# Mutating a nanobody against FK506-binding protein 1

The target is FK506-binding protein 1: MSEELPQIEIVQEGDNTTFAKPGDTVTIHYDGKLTNGKEFDSSRKRGKPFTCTVGVGQVIKGWDISLTNNYGKGGANLPKISKGTKAILTIPPNLAYGPRGIPPIIGPNETLVFEVELLGVNGQ

The starting nanobody, numbered sequentially along its chain: DVQLVESGGGLVQPGGSLRLSCAASGRTFSAADMGWFRQAPGKEREFIGAIIWSLGGAYYALSEYGRFTISRDNSKNTLYLQMNSLRPEDTAVYYCAATSHLLSDDPKDFAYWGQGTLVTVSS

Predicted starting complex, target first:
């Protein structure tokens, strides 16, 4: 299988020094939308930043790849995300919920668009 | 820090309908996914579906064929399960549960559980 990568658009640069590695805990704000603009989840509307371990399959592959810069391997046109970065992640379905989706809020083979803000790495 | 209390269980005839309620208390409702599981005699606990509390978007196990609907009333801190076209195989203890994991259907991810309410579908 050819490797597919998420598309990352940096909206606001971060500190450019603090990066997450596989196994790190990150704290993020995110807003998740379908390509038609319909929002399916938002940490801001949940009222609490989201904390997860990256690079270990705890979250969808598209997040793991985006937040760890492809597990430290990088990739063509794959910008790094540092603490303080605001970015738009466009995640193809094979890096998200695939042909099953999460019915009915995420249909089969949906591309997902996340607006993310990396707030911290390992409590920093 | 979330406390959950189910109600509305009881005896219902096949083809009937029943609405279960789950009264929630605590300080993390808006950050939670909240959902319903059931456990029939001799079976493992089965995911029915859940709702993203803050947004009201519900998601369901693929085995649910549109007979069950999850909703919530934010002003009353109450989760609902509307069950229609009930069958004897729907007989189970129904549990309300809460999780901080995203879009989870795994009971191990749900940290808070109610006591359960029995639904019996029988002539």
């Amino acid at each position: 299988m050819s490797e597919e990568l998420p598309q990352i658009e940096i909206v606001q640069e971060g500190d450019n020094t603090t990066f997450a590695k596989p196994g790190d805990t990150v704290t993020i704000h995110y807003d998740g939308k379908l390509t038609n603009g319909k929002e399916f989840d938002s940490s801001r509307k949940r009222g609490k930043p989201f904390t997860c371990t990256v690079g270990v399959g705890q979250v969808i592959k598209g997040w793991d790849i985006s937040l760890t810069n492809n597990y430290g391997k990088g990739g063509a046109n794959l910008p790094k995300i540092s603490k303080g970065t605001k970015a738009i992640l466009t995640i193809p379905p094979n890096l998200a919920y695939g042909p099953r989706g999460i019915p009915p809020i995420i249909g089969p083979n949906e591309t997902l668009v996340f607006e993310v803000e990396l707030l911290g790495v390992n409590g920093q | 820090d979330v406390q959950l209390v189910e109600s509305g269980g009881g005896l219902v005839q096949p083809g009937g309908s029943l609405r279960l309620s789950c009264a929630a208390s605590g300080r993390t409702f808006s950050a939670a996914d909240m959902g319903w599981f059931r456990q029939a005699p001799g079976k493992e606990r089965e995911f029915i579906g859940a709702i993203i509390w803050s947004l009201g978007g519900a998601y369901y196990a693929l085995s649910e064929y549109g007979r069950f609907t999850i909703s919530r009333d934010n002003s009353k801190n109450t989760l609902y399960l509307q069950m229609n076209s009930l069958r004897p195989e729907d007989t189970a203890v129904y549990y309300c549960a809460a999780t901080s994991h995203l879009l989870s259907d795994d009971p191990k991810d749900f940290a808070y559980w109610g006591q359960g309410t029995l639904v019996t579908v029988s002539s």

All structures and binding outcomes here are computed, and none has been checked by experiment.

## Trial 1: S30→T and I52→T

The starting nanobody, our first template, has no reliable pose on the target. Is weaker binding predicted with these mutations in its binding loops CDR1 and CDR2?

Result: Yes, weaker binding is predicted. The pose stays uncertain, so contacts cannot say why.

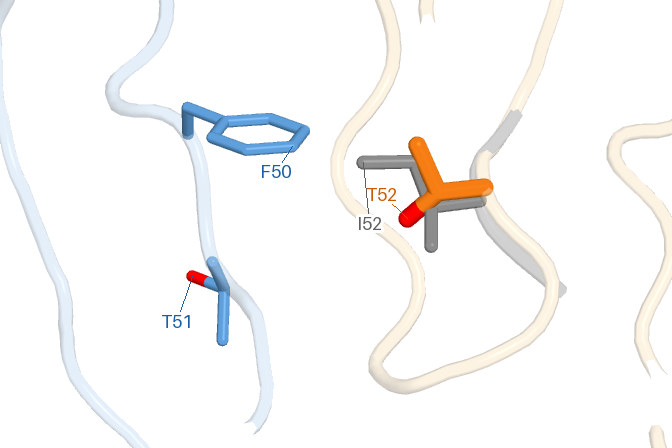
I52→T near target F50 and T51, with the old binder overlaid on the new pose (old side chain gray, new orange, target blue). Only one of the repeated predictions is pictured each time, with dashes for its possible hydrogen bonds; a bond that most other predictions lack is treated as absent in the text.

## Trial 2: A31→I and A32→G

Neither CDR1 alanine has dependable contacts. Is enlarging one and trimming the other likely to make the binder stickier?

Result: No, likely less sticky. No convincing pose emerges.

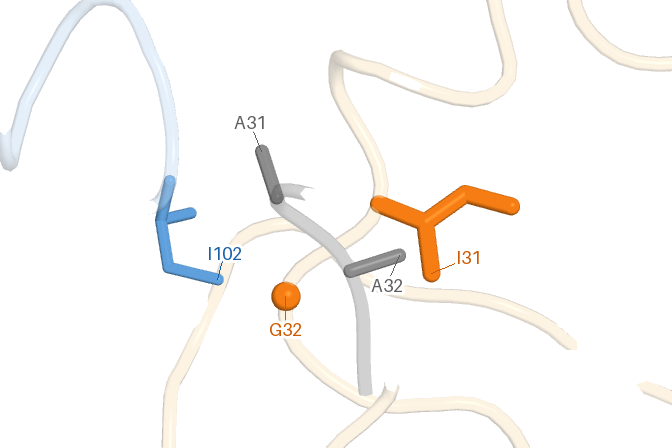
A31→I and A32→G, overlaid near target I102.

## Trial 3: G57→I and Y59→E

Would you expect these CDR2 mutations, at positions with no established partners, to destabilise the complex?

Result: Yes, it is likely destabilised. The binder's placement is too doubtful to suggest a cause.

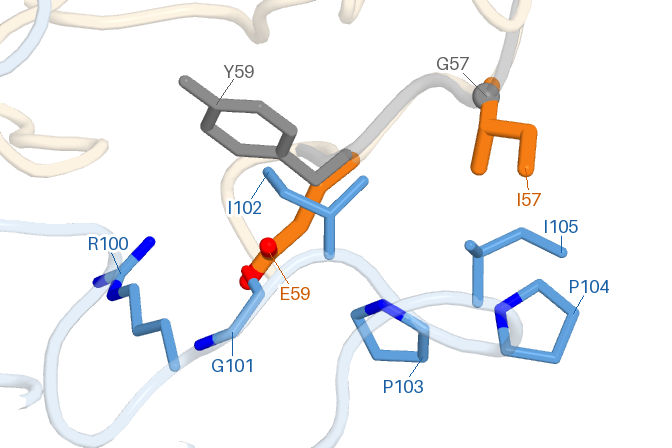
G57→I and Y59→E, overlaid near target R100 through I105.

## Trial 4: S30→E and A32→K

Two small CDR1 residues with unknown contacts become charged. Does this hurt binding?

Result: Yes, predicted binding suffers, again without a trustworthy pose.

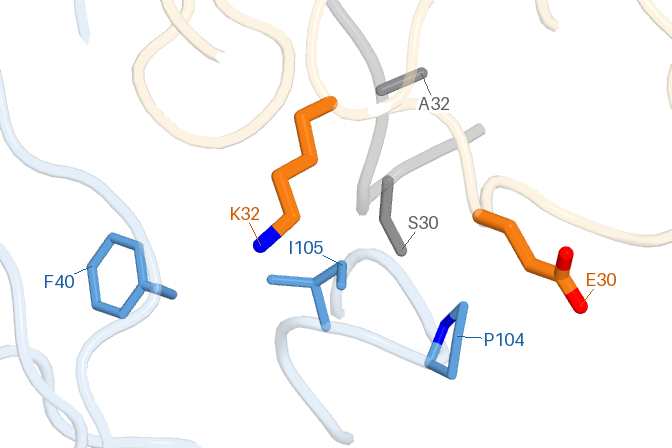
S30→E and A32→K, overlaid near target F40, P104 and I105.

## Trial 5: A32→Y and L102→F

Aromatic rings replace a CDR1 alanine and a CDR3 leucine, neither reliably placed. Is predicted binding tighter or looser?

Result: Much tighter, by prediction, and this becomes the template. Binder F102 nestles against target Y30, F50, W63 and F114, while binder Y32 only grazes target R46. Filling that aromatic pocket plausibly helps, though the two mutations are not tested separately.

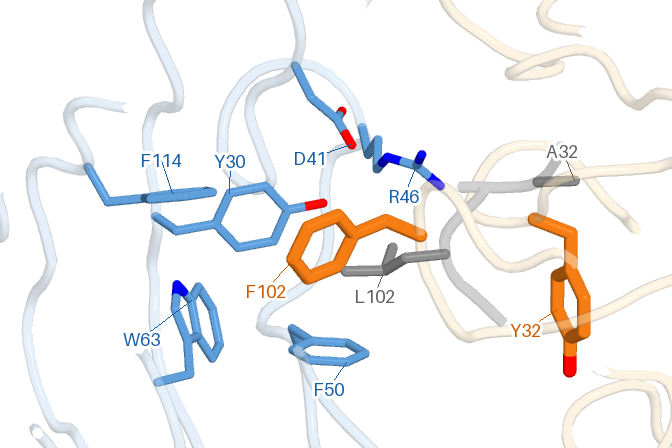
A32→Y and L102→F with target Y30, R46, F50, W63 and F114.

## Trial 6: D33→N and F102→L

In CDR1, D33 forms a salt bridge with target R46; binder F102 occupies the pocket. Does replacing both reduce binding?

Result: Yes, predicted binding drops sharply. Binder N33 hydrogen-bonds to R46 without pairing charges, L102 misses target F114, and neighbouring L103 loses its backbone hydrogen bond to target Y97. Both charge and pocket fit may matter.

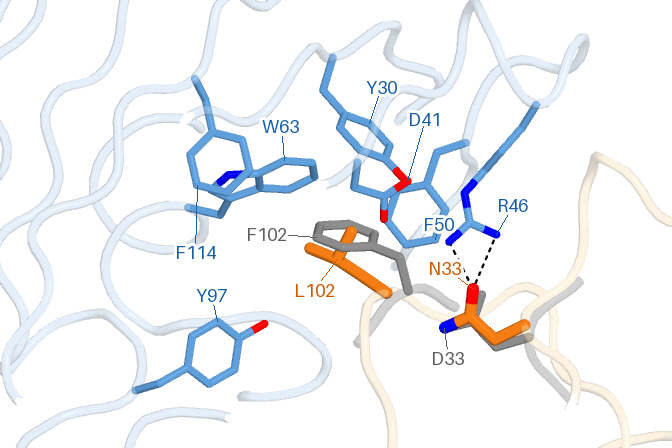
D33→N and F102→L with target R46, Y97 and F114.

## Trial 7: Y32→F and F102→Y

Binder Y32, which brushes target R46, loses a hydroxyl, while F102 in the pocket gains one. Is this variant expected to bind less well than the template?

Result: Yes, far poorer binding is expected, and the pose becomes uncertain. The greasy pocket may tolerate a hydroxyl badly.

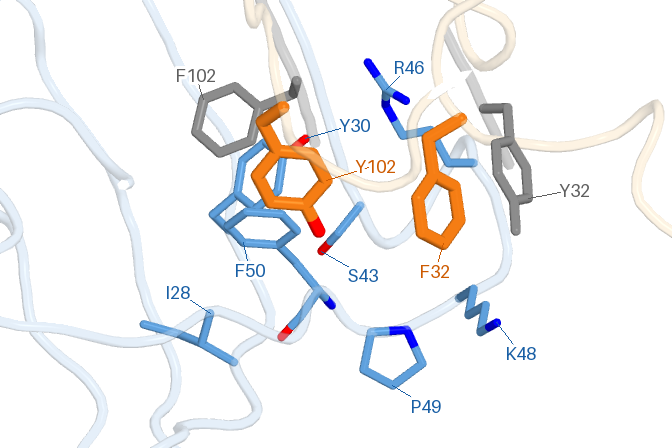
Y32→F and F102→Y, overlaid on the template's pose near target Y30, R46 and F50.

## Trial 8: S30→E and Y59→I

Binder S30 skims target R46, and binder Y59 rests on target I102 and I105. Is this variant likely to be stickier?

Result: No, likely much less sticky, with no reliable pose. Losing the ring's broad hydrophobic contact could contribute.

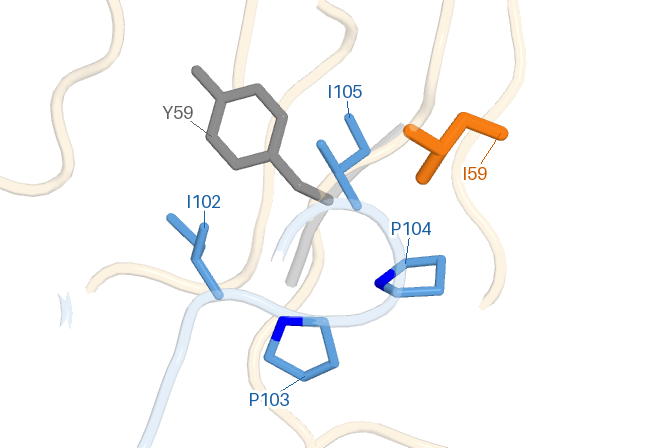
Y59→I, overlaid on the template's pose near target I102 through I105.

## Trial 9: A31→E and A58→Y

Binder A31 lies against target K48, and its backbone hydrogen-bonds to target R46. In CDR2, A58 grazes target P104 and I105. Would you expect these mutations to destabilise the complex?

Result: Yes, it is likely greatly destabilised. Binder E31 makes a salt bridge with K48 in place of alanine's contacts, while Y58 still only grazes the target. The bridge may not repay the lost backbone bond.

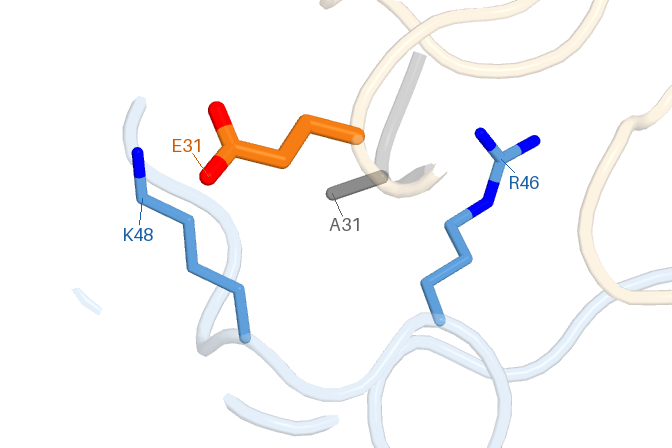
A31→E with target R46 and K48.

## Trial 10: Y59→F and S100→Y

Binder Y59 leans on target I102 and I105, and S100 in CDR3 lightly touches target F50. Do these mutations hurt binding?

Result: Yes, predicted binding suffers badly. No dependable pose remains to distinguish a missing hydroxyl from crowding as the cause.

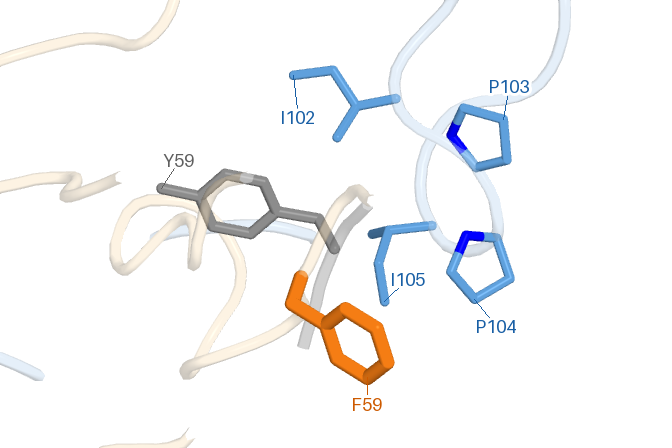
Y59→F beside target I102 through I105.

## Trial 11: F102→L and L103→H

Next to pocket-bound F102, binder L103 contacts target F40, I105 and I106, and its backbone hydrogen-bonds to target Y97. Tighter or looser after replacing both?

Result: Far looser in the model, with an uncertain pose. A smaller side chain and a more polar one probably suit these hydrophobic surfaces poorly.

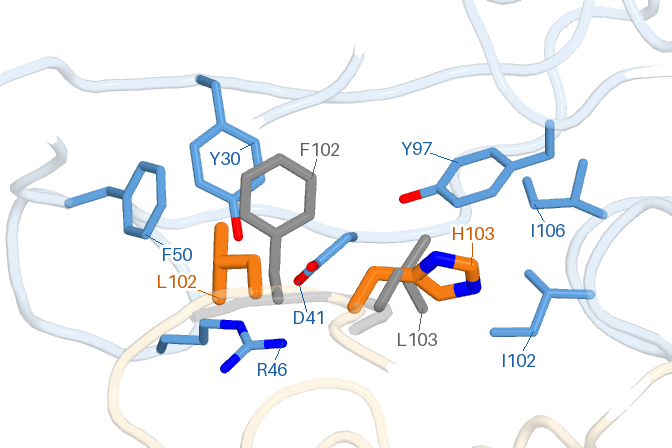
F102→L and L103→H, overlaid on the template's pose near target Y30, Y97 and I106.

## Trial 12: H101→M and F102→W

In CDR3, H101 sits against target F50 and Q58, while binder F102 occupies the pocket. Does this pair of mutations reduce binding?

Result: Yes, computed binding falls steeply. Binder M101 keeps both partners, but W102 misses target W63 and F114, and binder L103 loses its bond to target Y97. The larger ring seems poorly seated here.

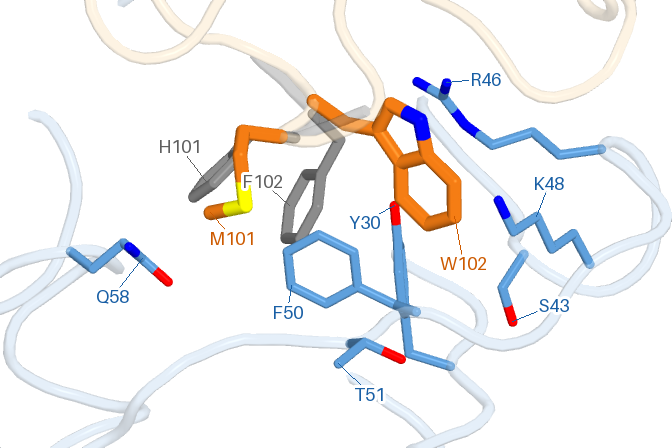
H101→M and F102→W with target Y30, R46, F50 and Q58.

## Trial 13: I52→R and A58→L

Binder I52 skims target F40, D41, R46 and I105; binder A58 skims target P104 and I105. Is weaker binding expected after replacing both?

Result: Yes, much weaker binding is predicted. Extra bulk may crowd the interface, but the pose is too uncertain to tell.

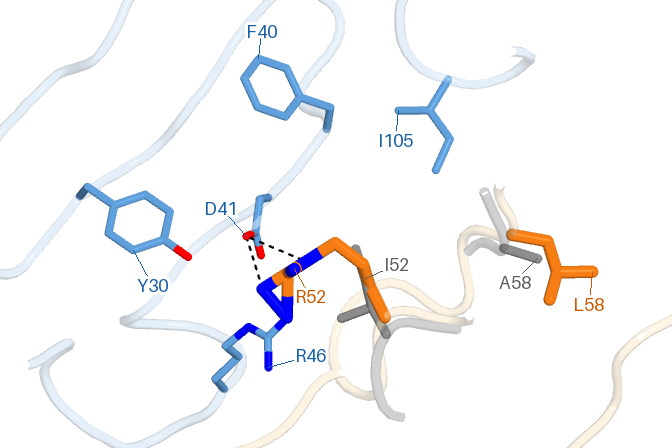
I52→R and A58→L with target F40, D41, R46 and I105.

## Trial 14: Y32→G and H101→R

Binder Y32 brushes target R46, and binder H101 meets target F50 and Q58. Are these mutations likely to add stickiness?

Result: No, the binder is likely far less sticky. Its G32 still brushes R46, but its R101 loses target F50 and its L103 loses target I106. CDR3 may fit less snugly.

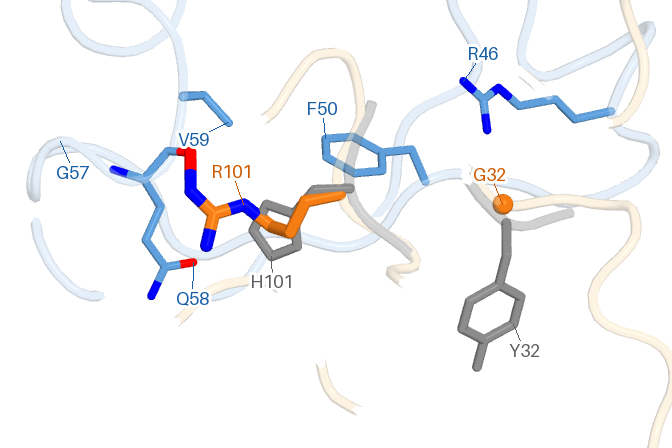
Y32→G and H101→R with target R46, F50 and Q58.

## Trial 15: G57→S and S100→E

Binder G57 and S100 make only glancing contact with target I105 and F50, respectively. Would you expect replacing them to destabilise the complex?

Result: No, it is likely stabilised, and this becomes the template. Binder E100 forms a salt bridge with target K48, while binder S57 and S54 settle against target I105 and R46, respectively. Charge pairing and closer packing may both help.

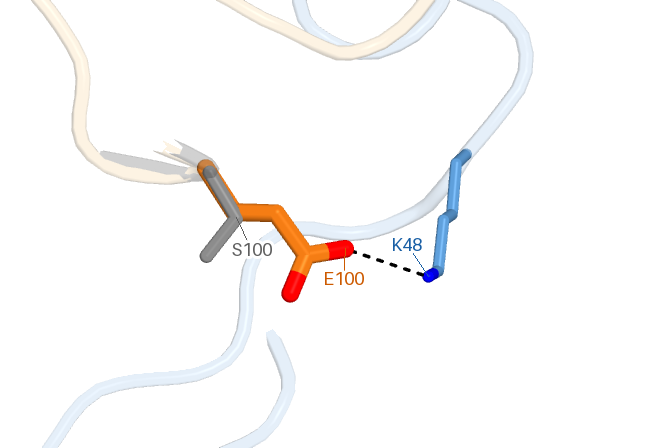
S100→E with target K48.

## Trial 16: F102→W and D109→T

Binder F102 retains its aromatic partners, while D109 in CDR3 has no lasting target contact. Do these mutations hurt binding?

Result: Yes, a large loss is predicted. Binder W102 meets target Y30 and F50 but misses W63 and F114, and framework Y65 loses target P103. The ring again appears incompletely seated.

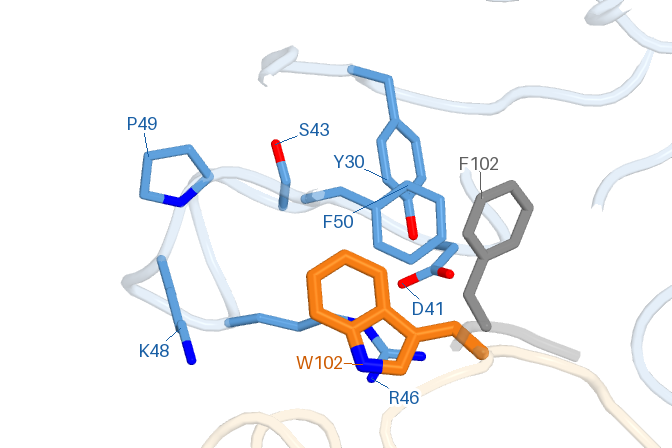
F102→W with target Y30, R46 and F50.

## Trial 17: L55→S and F102→W

In CDR2, L55 rests on target D41 and K45, while binder F102 sits in the pocket. Tighter or looser after these mutations?

Result: Tighter, by prediction, and this becomes the template. Binder S55 has no lasting contact, but W102 now reaches target Y30, F50, I60, W63, Y97 and F114, and binder L103 gains packing against target I105. Shrinking residue 55 may let tryptophan seat fully, although the companion mutations in trials 12 and 16 could instead have hindered it.

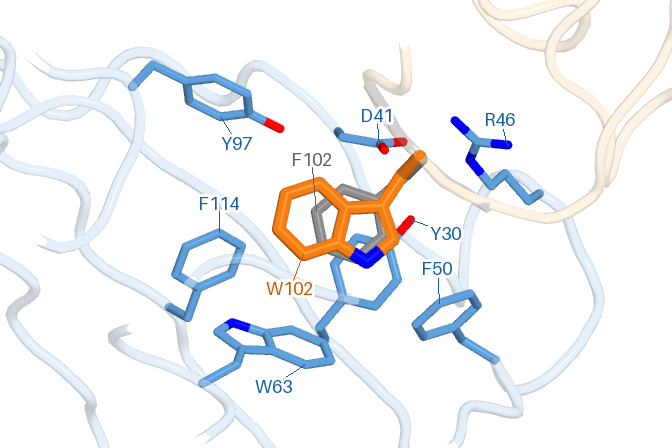
F102→W with target Y30, F50, W63, Y97 and F114.

## Trial 18: A58→Y and W102→F

Binder A58 grazes target P104 and I105, and binder W102 spans the pocket. Does changing both reduce binding?

Result: Yes, predicted binding falls. Binder F102 lacks tryptophan's contacts with target I60 and Y97, while binder Y58 adds no firm contact. A less filled pocket is a plausible cause, though Y58 may share the blame.

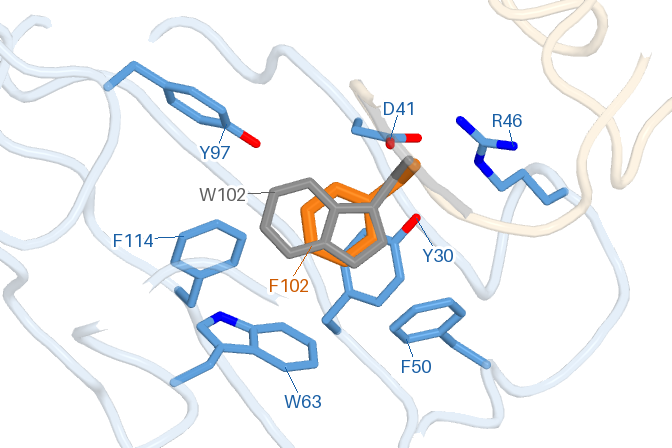
W102→F with target Y30, F50, W63, Y97 and F114.

## What this target wants from a binder

The best design comes from trial 17 and is predicted to bind far better than the start. It carries A32→Y, L55→S, G57→S, S100→E and L102→W.

Its sequence: DVQLVESGGGLVQPGGSLRLSCAASGRTFSAYDMGWFRQAPGKEREFIGAIIWSSGSAYYALSEYGRFTISRDNSKNTLYLQMNSLRPEDTAVYYCAATEHWLSDDPKDFAYWGQGTLVTVSS

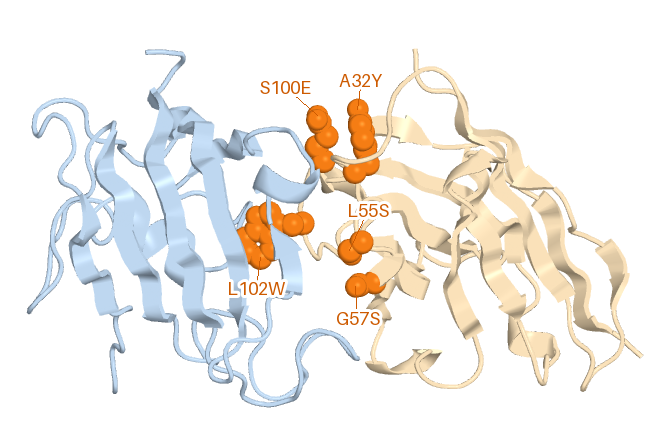
The final complex, with the target pale blue, the binder pale orange and side chains that differ from the start as orange spheres.

The predictions favor a large aromatic residue at binder position 102, with tryptophan best only when it reaches target W63 and F114. Beside it, hydrophobic L103 covers target F40, Y97, I105 and I106 and bonds to Y97 through its backbone, while binder H101 rests on target Q58.

Around the pocket, the models favor acidic side chains facing basic ones: binder D33, E100 and D105 pair with target R46, K48 and R100, respectively. Tyrosines suit the target's I102–I105 loop, which is held by binder Y59 and framework Y60 and Y65, with a backbone hydrogen bond from Y60 to target P103.

The predictions argue against leucine or tyrosine at binder position 102, histidine at 103, larger residues at 31 and 58, and the replacements tried for I52, Y59 and H101. Every trial pairs two mutations, so each of these warnings is an inference.